# Editing an antibody against an antibiotic biosynthesis monooxygenase

The target is an antibiotic biosynthesis monooxygenase from the archaeal family Sulfolobaceae, possibly a single domain of it. The site spans helices, strands and a connecting loop, mixing hydrophobic and charged side chains.

Target sequence: MVSAIITYKVKSEKIKDFEEKAMAMIGLLRKNAKGLNDIKLYRNVEDFTEYIIYMEWENITELMEFPFYSYFKDIMEYGSKNVLIEKPKLRILG

The binder is an antibody Fv, numbered sequentially along each chain rather than by an antibody convention.

Starting design: VH: EVQLVESGGGLVQPGGSLRLSCAASGFIFIRSIMHWVRQAPGKGLEWVAATWVASGRTTYADSVKGRFTISADTSKNTAYLQMNSLRAEDTAVYYCARDLDDNYGDLGYWGQGTLVTVSS VL: DIQMTQSPSSLSASVGDRVTITCRASQSIGGWLAWYQQKPGKAPKLLIYSDSTLQSGVPSRFSGSRSGTDFTLTISSLQPEDFATYYCQQDSYPLTFGQGTKVEIK

Modelled complex:
């Protein structure tokens, strides 16, 4: 069992678009991702432009593989540069 | 302290093969993305390949696809670059590098490089 | 592939001068750009990531900024140890670097 978070900073005018895309991605991961045990989206109540996706995976191999399952990576990469203020940050929790 | 030490460089003839090693210490190797970046004499930096150590996923520059293979051995904390069908334009110093801690996408740590010379 | 066009290719400056180096991306990359310093015979060293965030241990005289697809590295007061070649890099795979800017101290 390994836990991880991804931190996002979202352009204020793109918050609705981000939430829709994030929930769609979460839905796809719940349905298709090998070894995903839990995934949740959180928003910072003190800064509504900041989000965290929390994940629990069976092992680190499956955690590090999940960005490559999606045939949407080109769309997500392009969309994230149009939606996010900065690059998402992945932190693996011990 | 993060350390990356490259080895395996040398002189090789065109069409030959060479295997580079990058011995890593001072960090949790399986959590890393390891890279090879090369620099021909007097030239700029060229990214070559990356491996996601935990999953074994790889990606390559077009100039080396089909000829080079990046890999990692977690039991030895070592990344490798197997270089086949070498050409004169592969002559360079080869650096191994690692993404910045917990902030993937930027090359925060570098080795000192190993020289590969491809000539008749 | 995303091309990074760096200018100038070289410059000479005196200690204390303000130096600027520019890098232009061939398409939108957001703020996903890093700057590296490389001294002769040494490996590159990460200076700045996410266009403007200083890596730990980097002196505050270094700064980065962005306007659209144009990125700037600034050294506010050049020091003798800043003699080096500087590279920009975008982080979408395949990773690509600018061709470098050599800074020589007069």
């Amino acid at each position: 069992m390994v836990s991880a978070i991804i931190t996002y900073k979202v352009k204020s005018e793109k918050i609705k678009d981000f939430e829709e895309k994030a929930m769609a991605m979460i839905g796809l991961l719940r349905k298709n991702a090998k070894g995903l045990n839990d995934i949740k989206l959180y928003r910072n109540v003190e800064d509504f432009t900041e989000y965290i996706i929390y994940m629990e995976w069976e092992n680190i191999t499956e955690l590090m593989e999940f960005p490559f399952y999606s045939y949407f990576k080109d769309i997500m990469e392009y969309g994230s540069k149009n939606v996010l203020i900065e690059k998402p940050k992945l932190r693996i929790l011990g | 302290e993060v350390q990356l030490v490259e080895s395996g460089g040398g002189l090789v003839q065109p069409g030959g093969s060479l295997r580079l090693s990058c011995a890593a210490s001072g960090f949790i190797f399986i959590r890393s993305i390891m890279h090879w970046v090369r620099q021909a004499p007097g030239k700029g930096l060229e990214w070559v390949a990356a491996t996601w150590v935990a999953s074994g996923r790889t990606t390559y520059a077009d100039s080396v696809k089909g000829r080079f293979t990046i890999s990692a051995d977690t039991s030895k904390n070592t990344a490798y670059l197997q270089m086949n069908s070498l050409r004169a334009e592969d002559t360079a110093v080869y650096y191994c590098a690692r993404d910045l801690d917990d902030n993937y996408g930027d090359l925060g740590y570098w080795g000192q490089g190993t020289l590969v010379t491809v000539s008749s | 592939d995303i091309q990074m066009t760096q200018s100038p290719s070289s410059l000479s400056a005196s200690v204390g001068d303000r130096v600027t180096i520019t890098c232009r991306a061939s398409q939108s990359i957001g703020g996903w750009l890093a700057w590296y310093q490389q001294k002769p015979g040494k490996a590159p060293k990460l200076l700045i990531y996410s266009d403007s965030t200083l890596q730990s241990g980097v002196p505050s005289r270094f700064s980065g900024s962005r306007s659209g697809t144009d990125f700037t590295l600034t050294i506010s007061s050049l020091q003798p140890e800043d003699f080096a070649t500087y590279y920009c890099q975008q982080d979408s795979y395949p990773l690509t670097f600018g061709q470098g800017t050599k800074v020589e101290i007069k």

Every structure and binding outcome here is computed, not measured. Each variant is made from the running best and compared with it.

## Heavy-chain Asp102 to Phe

Is heavy-chain Asp102 to Phe predicted to bind better or worse than the starting design? Worse. In CDR-H3, Asp102 forms a salt bridge with target Arg91. Phenylalanine cannot pair with that charge, which may explain why the variant has no reliable pose.

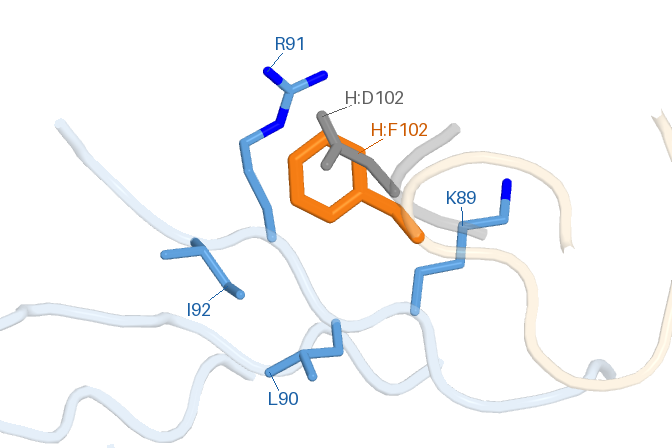
Heavy-chain Asp102 to Phe, laid onto the earlier pose near target Leu90 and Arg91, with the old side chain gray, the new one orange and target residues blue. In every panel, a dashed line is a polar contact in that particular model; the description keeps to bonds found in a majority of the models.

## Heavy-chain Asp102 to Tyr

What does heavy-chain Asp102 to Tyr do to the modelled strength of the complex? It weakens it, and the pose is again uncertain. Tyrosine offers a hydroxyl but no negative charge, so it is probably a poor substitute beside target Arg91. The starting design stays.

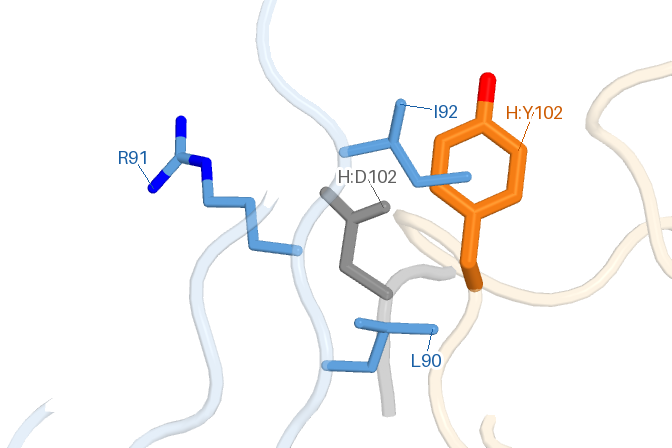
Heavy-chain Asp102 to Tyr, with target Leu90, Arg91 and Ile92.

## Heavy-chain Ser55 to Gly and light-chain Trp32 to Thr

Do heavy-chain Ser55 to Gly and light-chain Trp32 to Thr together strengthen predicted binding? No, it gets weaker, with no dependable pose. Ser55 in CDR-H2 only grazes target Thr61 and Glu65, whereas Trp32 in CDR-L1 lies against Ser80, Lys81, Glu86, Lys87 and Pro88. Losing that broad ring is a plausible cause, but the pairing leaves it unproven.

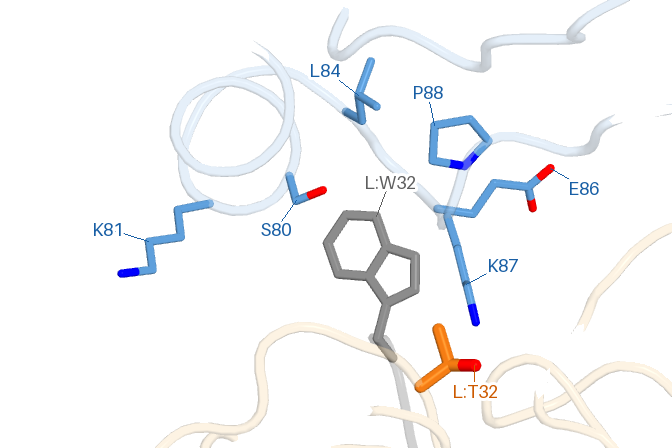
Light-chain Trp32 to Thr, with target Ser80, Lys81, Glu86, Lys87 and Pro88.

## Heavy-chain Ser55 to Leu

How would you characterise predicted binding after heavy-chain Ser55 to Leu? Improved. Where serine hardly reaches the target, leucine nestles against Thr61, Met64, Glu65 and Phe68. Covering this largely hydrophobic helical patch apparently outweighs the losses nearby: heavy-chain Ile30 and Ala54 stop packing against target Ile60, and Ala54 gives up a backbone hydrogen bond to Thr61. This variant becomes the running best.

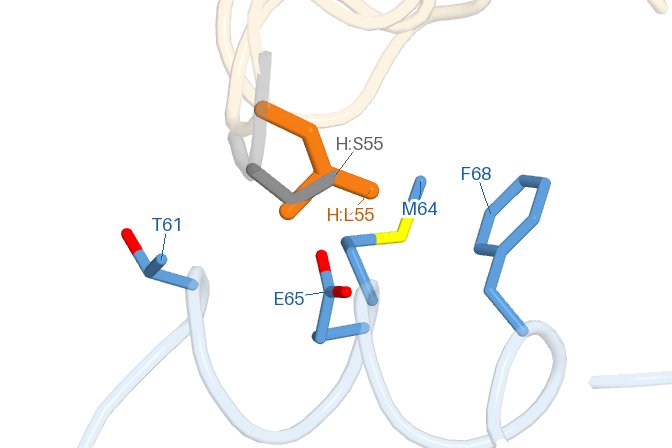
Heavy-chain Ser55 to Leu, with target Thr61, Met64, Glu65 and Phe68.

## Heavy-chain Asp102 to Glu

Does heavy-chain Asp102 to Glu leave predicted binding better or worse than the running best? Neither; it looks about equal. Asp102 now only brushes target Pro88 through Arg91, without its earlier salt bridge. The longer glutamate keeps the charge and reaches target Ile92, but an acid probably gains little against a hydrocarbon side chain. The edit is not kept.

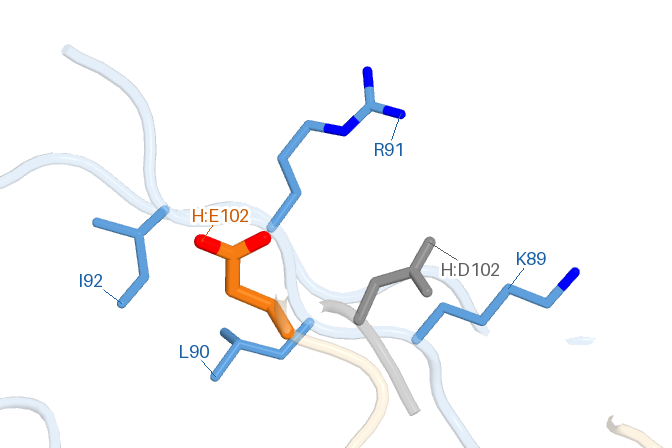
Heavy-chain Asp102 to Glu, with target Lys89, Leu90, Arg91 and Ile92.

## Light-chain Ile29 to Thr

What does light-chain Ile29 to Thr do to the computed strength of the complex? It strengthens it greatly. The residue's own contacts do not explain this, since both side chains in CDR-L1 merely skim target Lys81.

Elsewhere, heavy-chain Tyr104 gains packing against target Lys87 and light-chain Tyr49 gains a hydrogen bond to Lys89, while light-chain Ser92 loses one to Lys81. The smaller, polar threonine may let the loop settle differently. This is the new running best.

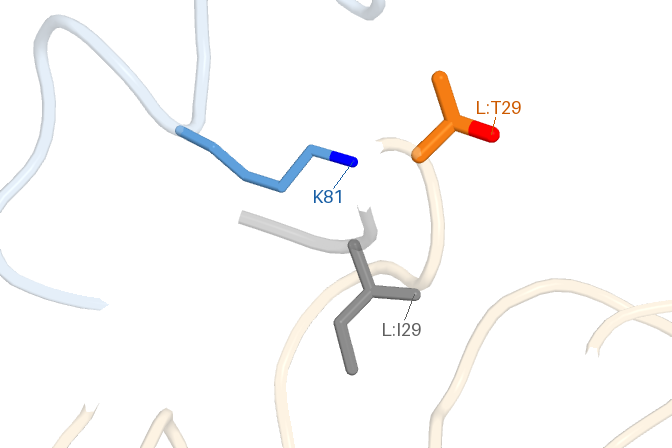
Light-chain Ile29 to Thr near target Lys81, with the old binder laid onto the new pose.

## Heavy-chain Asn103 to Leu

Does heavy-chain Asn103 to Leu strengthen predicted binding? No, it weakens it. This CDR-H3 residue keeps its contact with target Leu90 and adds Met64, which heavy-chain Trp52 also picks up. However, heavy-chain Arg31 loses a hydrogen bond to the target's Ile92 backbone, light-chain Trp32 leaves Leu84, and light-chain Tyr49 loses its bond to Lys89. The local hydrophobic gain seems to cost the wider fit, and asparagine stays.

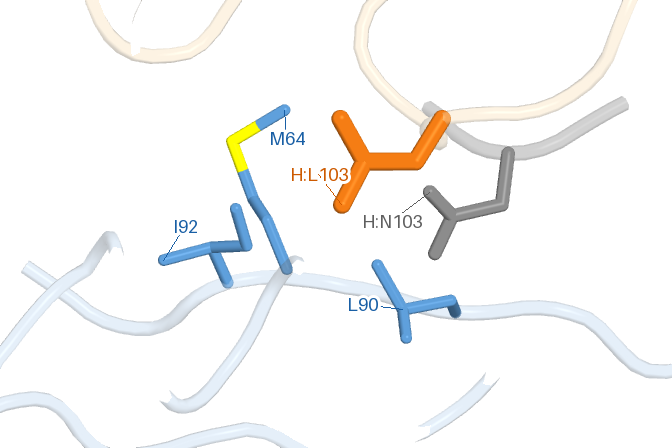
Heavy-chain Asn103 to Leu, with target Met64, Leu90 and Ile92.

## Light-chain Gly30 to Lys

How does predicted binding fare with light-chain Gly30 to Lys? It is essentially unchanged. Glycine in CDR-L1 has only slight contact with target Lys81, while lysine reaches Glu77 and forms a salt bridge. Such a pair may gain little over leaving both charges in water. The running best stands.

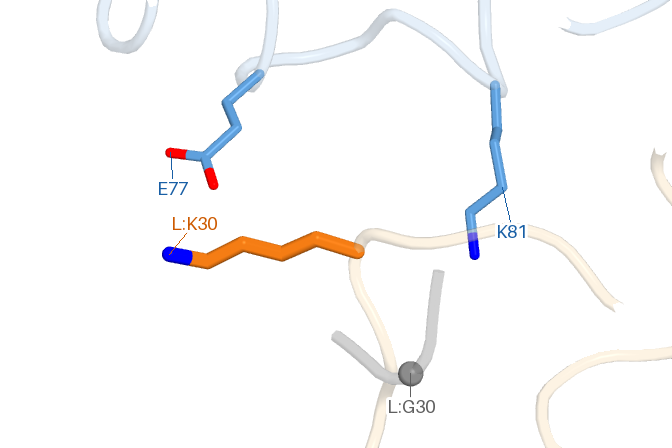
Light-chain Gly30 to Lys near target Glu77 and Lys81, with the old binder laid onto the new pose.

## Light-chain Asp91 to Tyr

Is light-chain Asp91 to Tyr expected to bind better or worse than the running best? Far worse, with no reliable pose. Asp91 in CDR-L3 forms a salt bridge with target Lys87, as does heavy-chain Asp106. Tyrosine removes one of these acids and adds a bulky ring, and either change could disturb the lysine's surroundings.

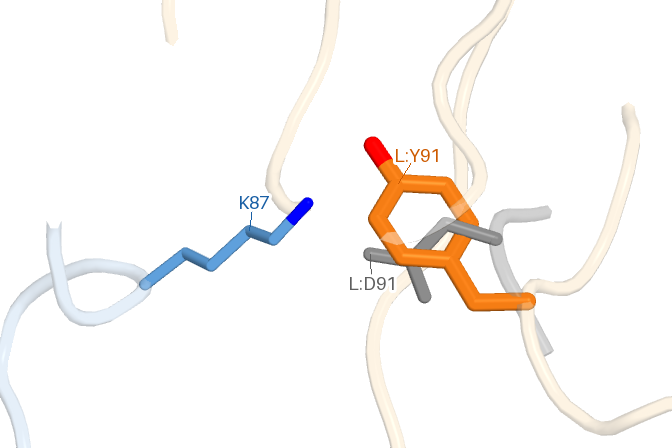
Light-chain Asp91 to Tyr, with target Lys87.

## Heavy-chain Leu55 to Phe and Gly105 to Arg

What do heavy-chain Leu55 to Phe and Gly105 to Arg do to the modelled complex? They weaken it severely, leaving its pose unresolved. A rigid ring may not fit where leucine meets target Thr61, Met64, Glu65 and Phe68. Gly105 in CDR-H3 sits just within reach of target Lys87, where arginine could bring crowding and charge repulsion. Either edit, or both, could be responsible.

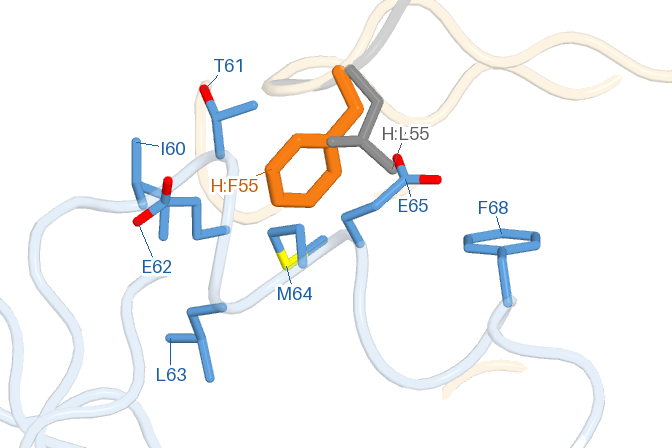
Heavy-chain Leu55 to Phe, laid onto the earlier pose near target Thr61, Met64, Glu65 and Phe68.

## Heavy-chain Ile30 to Val

Does heavy-chain Ile30 to Val strengthen predicted binding? No, it stays about the same. Ile30 in CDR-H1 scarcely meets target Ile60, and the shorter valine makes no lasting contact. Heavy-chain Tyr104 also stops packing against target Lys87. Position 30 seems to contribute little, and the edit is set aside.

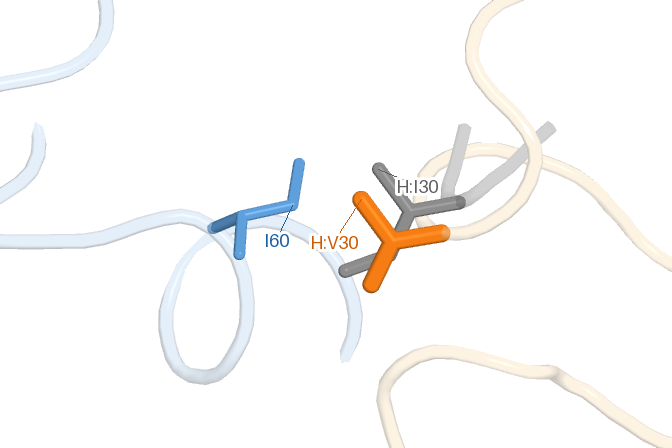
Heavy-chain Ile30 to Val, with target Ile60.

## Heavy-chain Ile30 to Met

How would you describe predicted binding after heavy-chain Ile30 to Met? About unchanged. The long, flexible methionine turns a glancing contact with target Ile60 into real packing. Light-chain Asp51 gains a salt bridge with target Lys81, while heavy-chain Tyr104 loses its packing against Lys87. With neither a shorter nor a longer side chain making much difference, isoleucine remains.

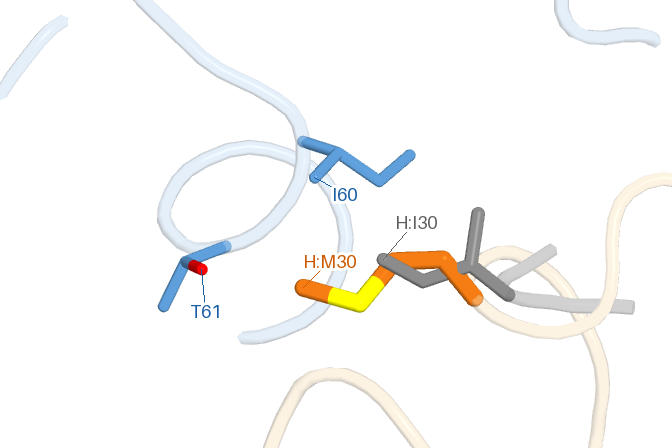
Heavy-chain Ile30 to Met, with target Ile60 and Thr61.

## Heavy-chain Leu55 to Tyr

Does heavy-chain Leu55 to Tyr leave predicted binding better or worse than the running best? Much worse, and no convincing pose emerges. Leucine's fit against target Thr61, Met64, Glu65 and Phe68 is exchanged for a larger, flatter side chain. Together with the serine and phenylalanine variants, this suggests room for a medium aliphatic group but not for a ring.

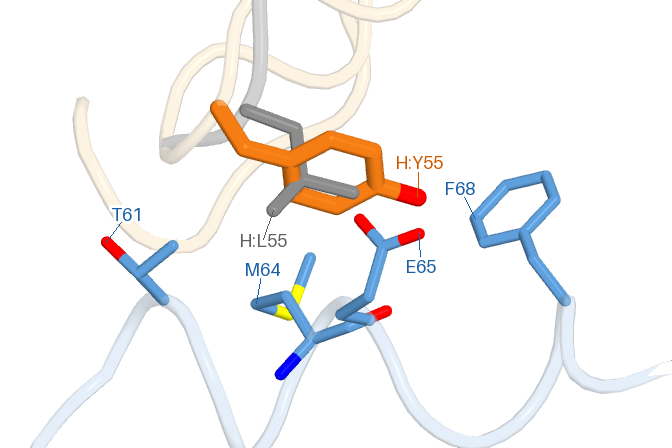
Heavy-chain Leu55 to Tyr, laid onto the earlier pose near target Thr61, Met64, Glu65 and Phe68.

## Light-chain Tyr49 to Asp

What does light-chain Tyr49 to Asp do to the predicted strength of the complex? It strengthens it. This framework tyrosine hydrogen-bonds to target Lys89, yet the aspartate holds no steady target contact in this model. Light-chain Asp51 gains a salt bridge with target Lys81, and heavy-chain Tyr104 loses packing against Lys87.

Those same shifts accompany heavy-chain Ile30 to Met without benefit, so the contacts leave the gain unexplained. Extra negative charge may suit this lysine-rich surface. The variant becomes the running best.

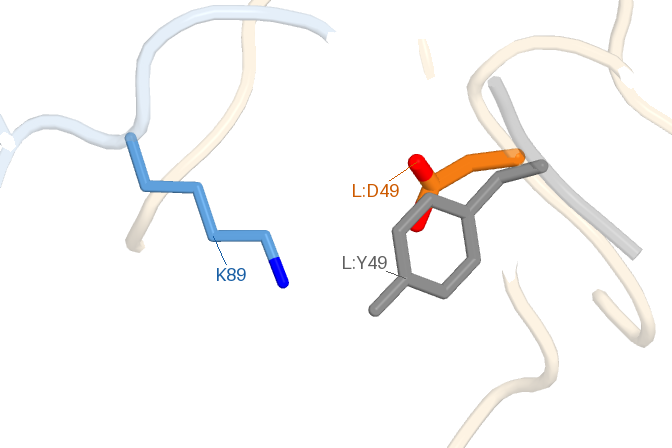
Light-chain Tyr49 to Asp, with target Lys89.

## Light-chain Ser50 to Lys

Does light-chain Ser50 to Lys strengthen computed binding? No, it becomes far weaker, with no trustworthy pose. Ser50 in CDR-L2 rests against target Glu86 and hydrogen-bonds to the Lys87 backbone. Lysine is probably too long to preserve that close fit, and it brings positive charge near target Lys87 and Lys89.

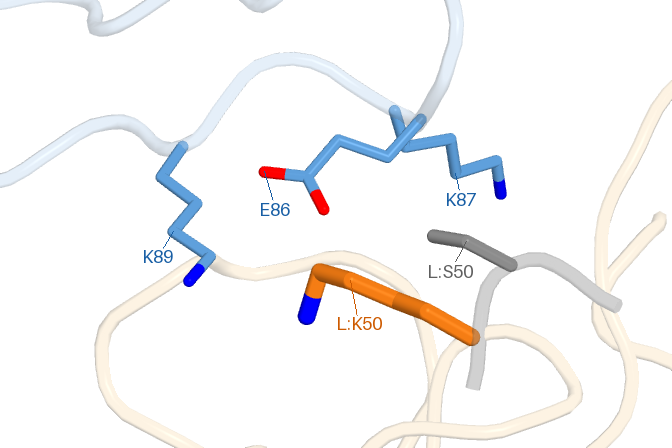
Light-chain Ser50 to Lys, with target Glu86, Lys87 and Lys89.

## Heavy-chain Asp106 to Pro

What is the predicted binding outcome of heavy-chain Asp106 to Pro? Binding is impaired. The aspartate's salt bridge with target Lys87 disappears, and proline makes no persistent contact in its place. Losing the charge is a likely cause, though proline may also distort the CDR-H3 backbone. Aspartate is retained.

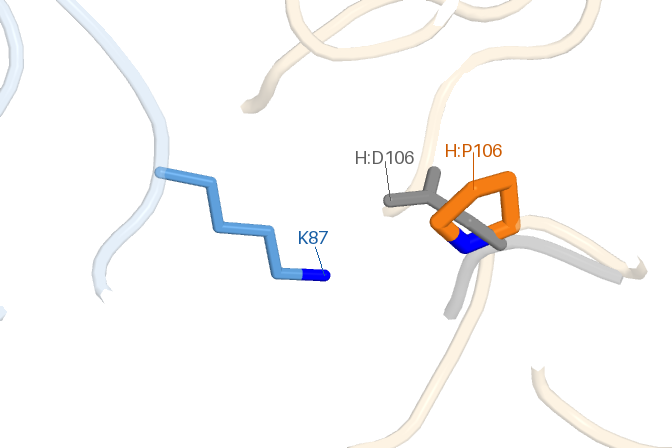
Heavy-chain Asp106 to Pro, with target Lys87.

## Light-chain Ser50 to Tyr

Is light-chain Ser50 to Tyr predicted to bind better or worse than the running best? Far worse. The ring lies against target Lys87 and Lys89, but serine's contact with Glu86 and hydrogen bond to the Lys87 backbone are gone. Light-chain Thr53 also loses its hydrogen bond to target Glu86. Since neutral tyrosine and charged lysine both fare badly, size looks like the shared problem.

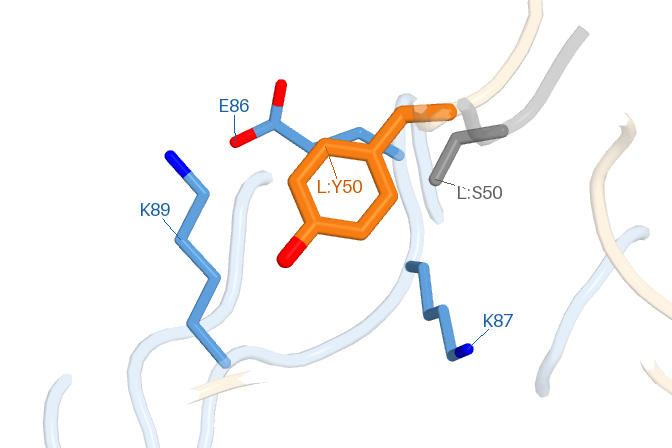
Light-chain Ser50 to Tyr, with target Glu86, Lys87 and Lys89.

## Heavy-chain Arg31 to Tyr and Asp102 to Phe

What do heavy-chain Arg31 to Tyr and Asp102 to Phe do to the modelled strength of the complex? They strengthen it, and both are carried forward. In CDR-H1, Arg31 contacts target Ile92, while tyrosine covers both Ile60 and Ile92. At position 102, phenylalanine rests against target Leu90, as aspartate does before the edit.

Aromatic rings plausibly suit these hydrophobic residues better than charges do, but neither edit can be credited alone. Phe102 is unfavorable in the starting design, where it displaces a salt bridge with target Arg91. That bridge is already absent here, which may help explain the difference.

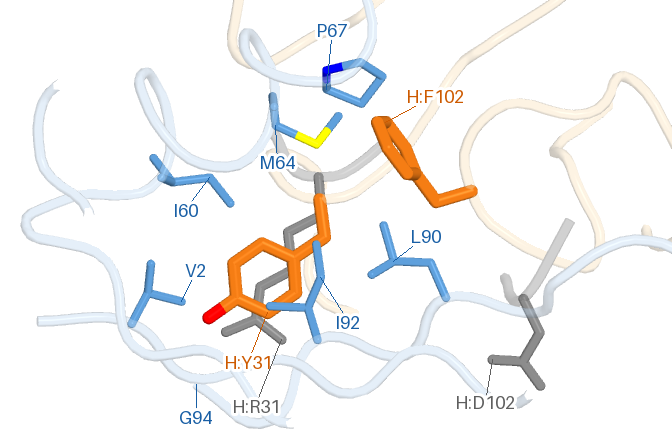
Heavy-chain Arg31 to Tyr and Asp102 to Phe, with target residues including Ile60, Leu90 and Ile92.

## The overall best design

The best design carries heavy-chain Arg31 to Tyr, Ser55 to Leu and Asp102 to Phe, with light-chain Ile29 to Thr and Tyr49 to Asp. It is predicted to bind far better than the starting design, and its modelled interface is confident. In this model, light-chain Asp49 does form a salt bridge with target Lys89.

Final design: VH: EVQLVESGGGLVQPGGSLRLSCAASGFIFIYSIMHWVRQAPGKGLEWVAATWVALGRTTYADSVKGRFTISADTSKNTAYLQMNSLRAEDTAVYYCARDLDFNYGDLGYWGQGTLVTVSS VL: DIQMTQSPSSLSASVGDRVTITCRASQSTGGWLAWYQQKPGKAPKLLIDSDSTLQSGVPSRFSGSRSGTDFTLTISSLQPEDFATYYCQQDSYPLTFGQGTKVEIK

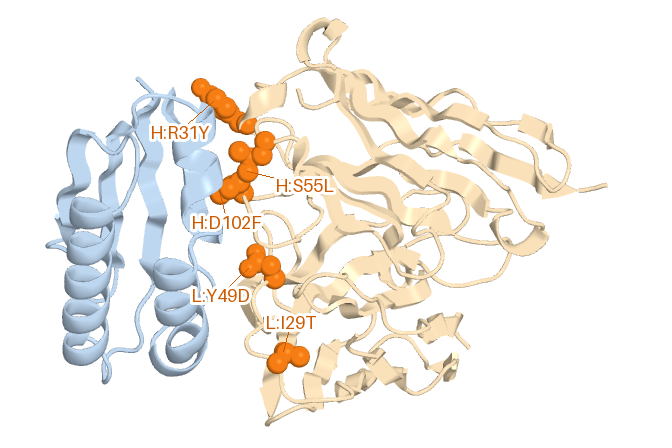
The whole final complex, with the target pale blue, the binder pale orange and side chains that differ from the start as orange spheres.

## What this target wants from a binder

The predictions favor well-fitted hydrophobic cover from the heavy chain. Leu55 suits the helix around target Met64 and Phe68, flanked by Trp52, Ala54 and Arg57, which pairs with target Glu65. Tyr31 and Phe102 are favored as a pair over target Ile60, Ile92 and Leu90.

Around the target's lysines, the predictions favor acids: light-chain Asp91 and heavy-chain Asp106 for Lys87, and light-chain Asp49 near Lys89. The target loop from Leu84 to Lys87 is met by the broad ring of light-chain Trp32 and the small hydroxyl side chains of light-chain Ser50 and Thr53. Threonine is strongly preferred over isoleucine at light-chain 29, apparently for indirect reasons.

The predictions argue against rings at heavy-chain 55, bulk at light-chain 50, leucine at heavy-chain 103, and removing either acid beside target Lys87. The edits tried at position 30 of either chain make little difference, even when they add a contact.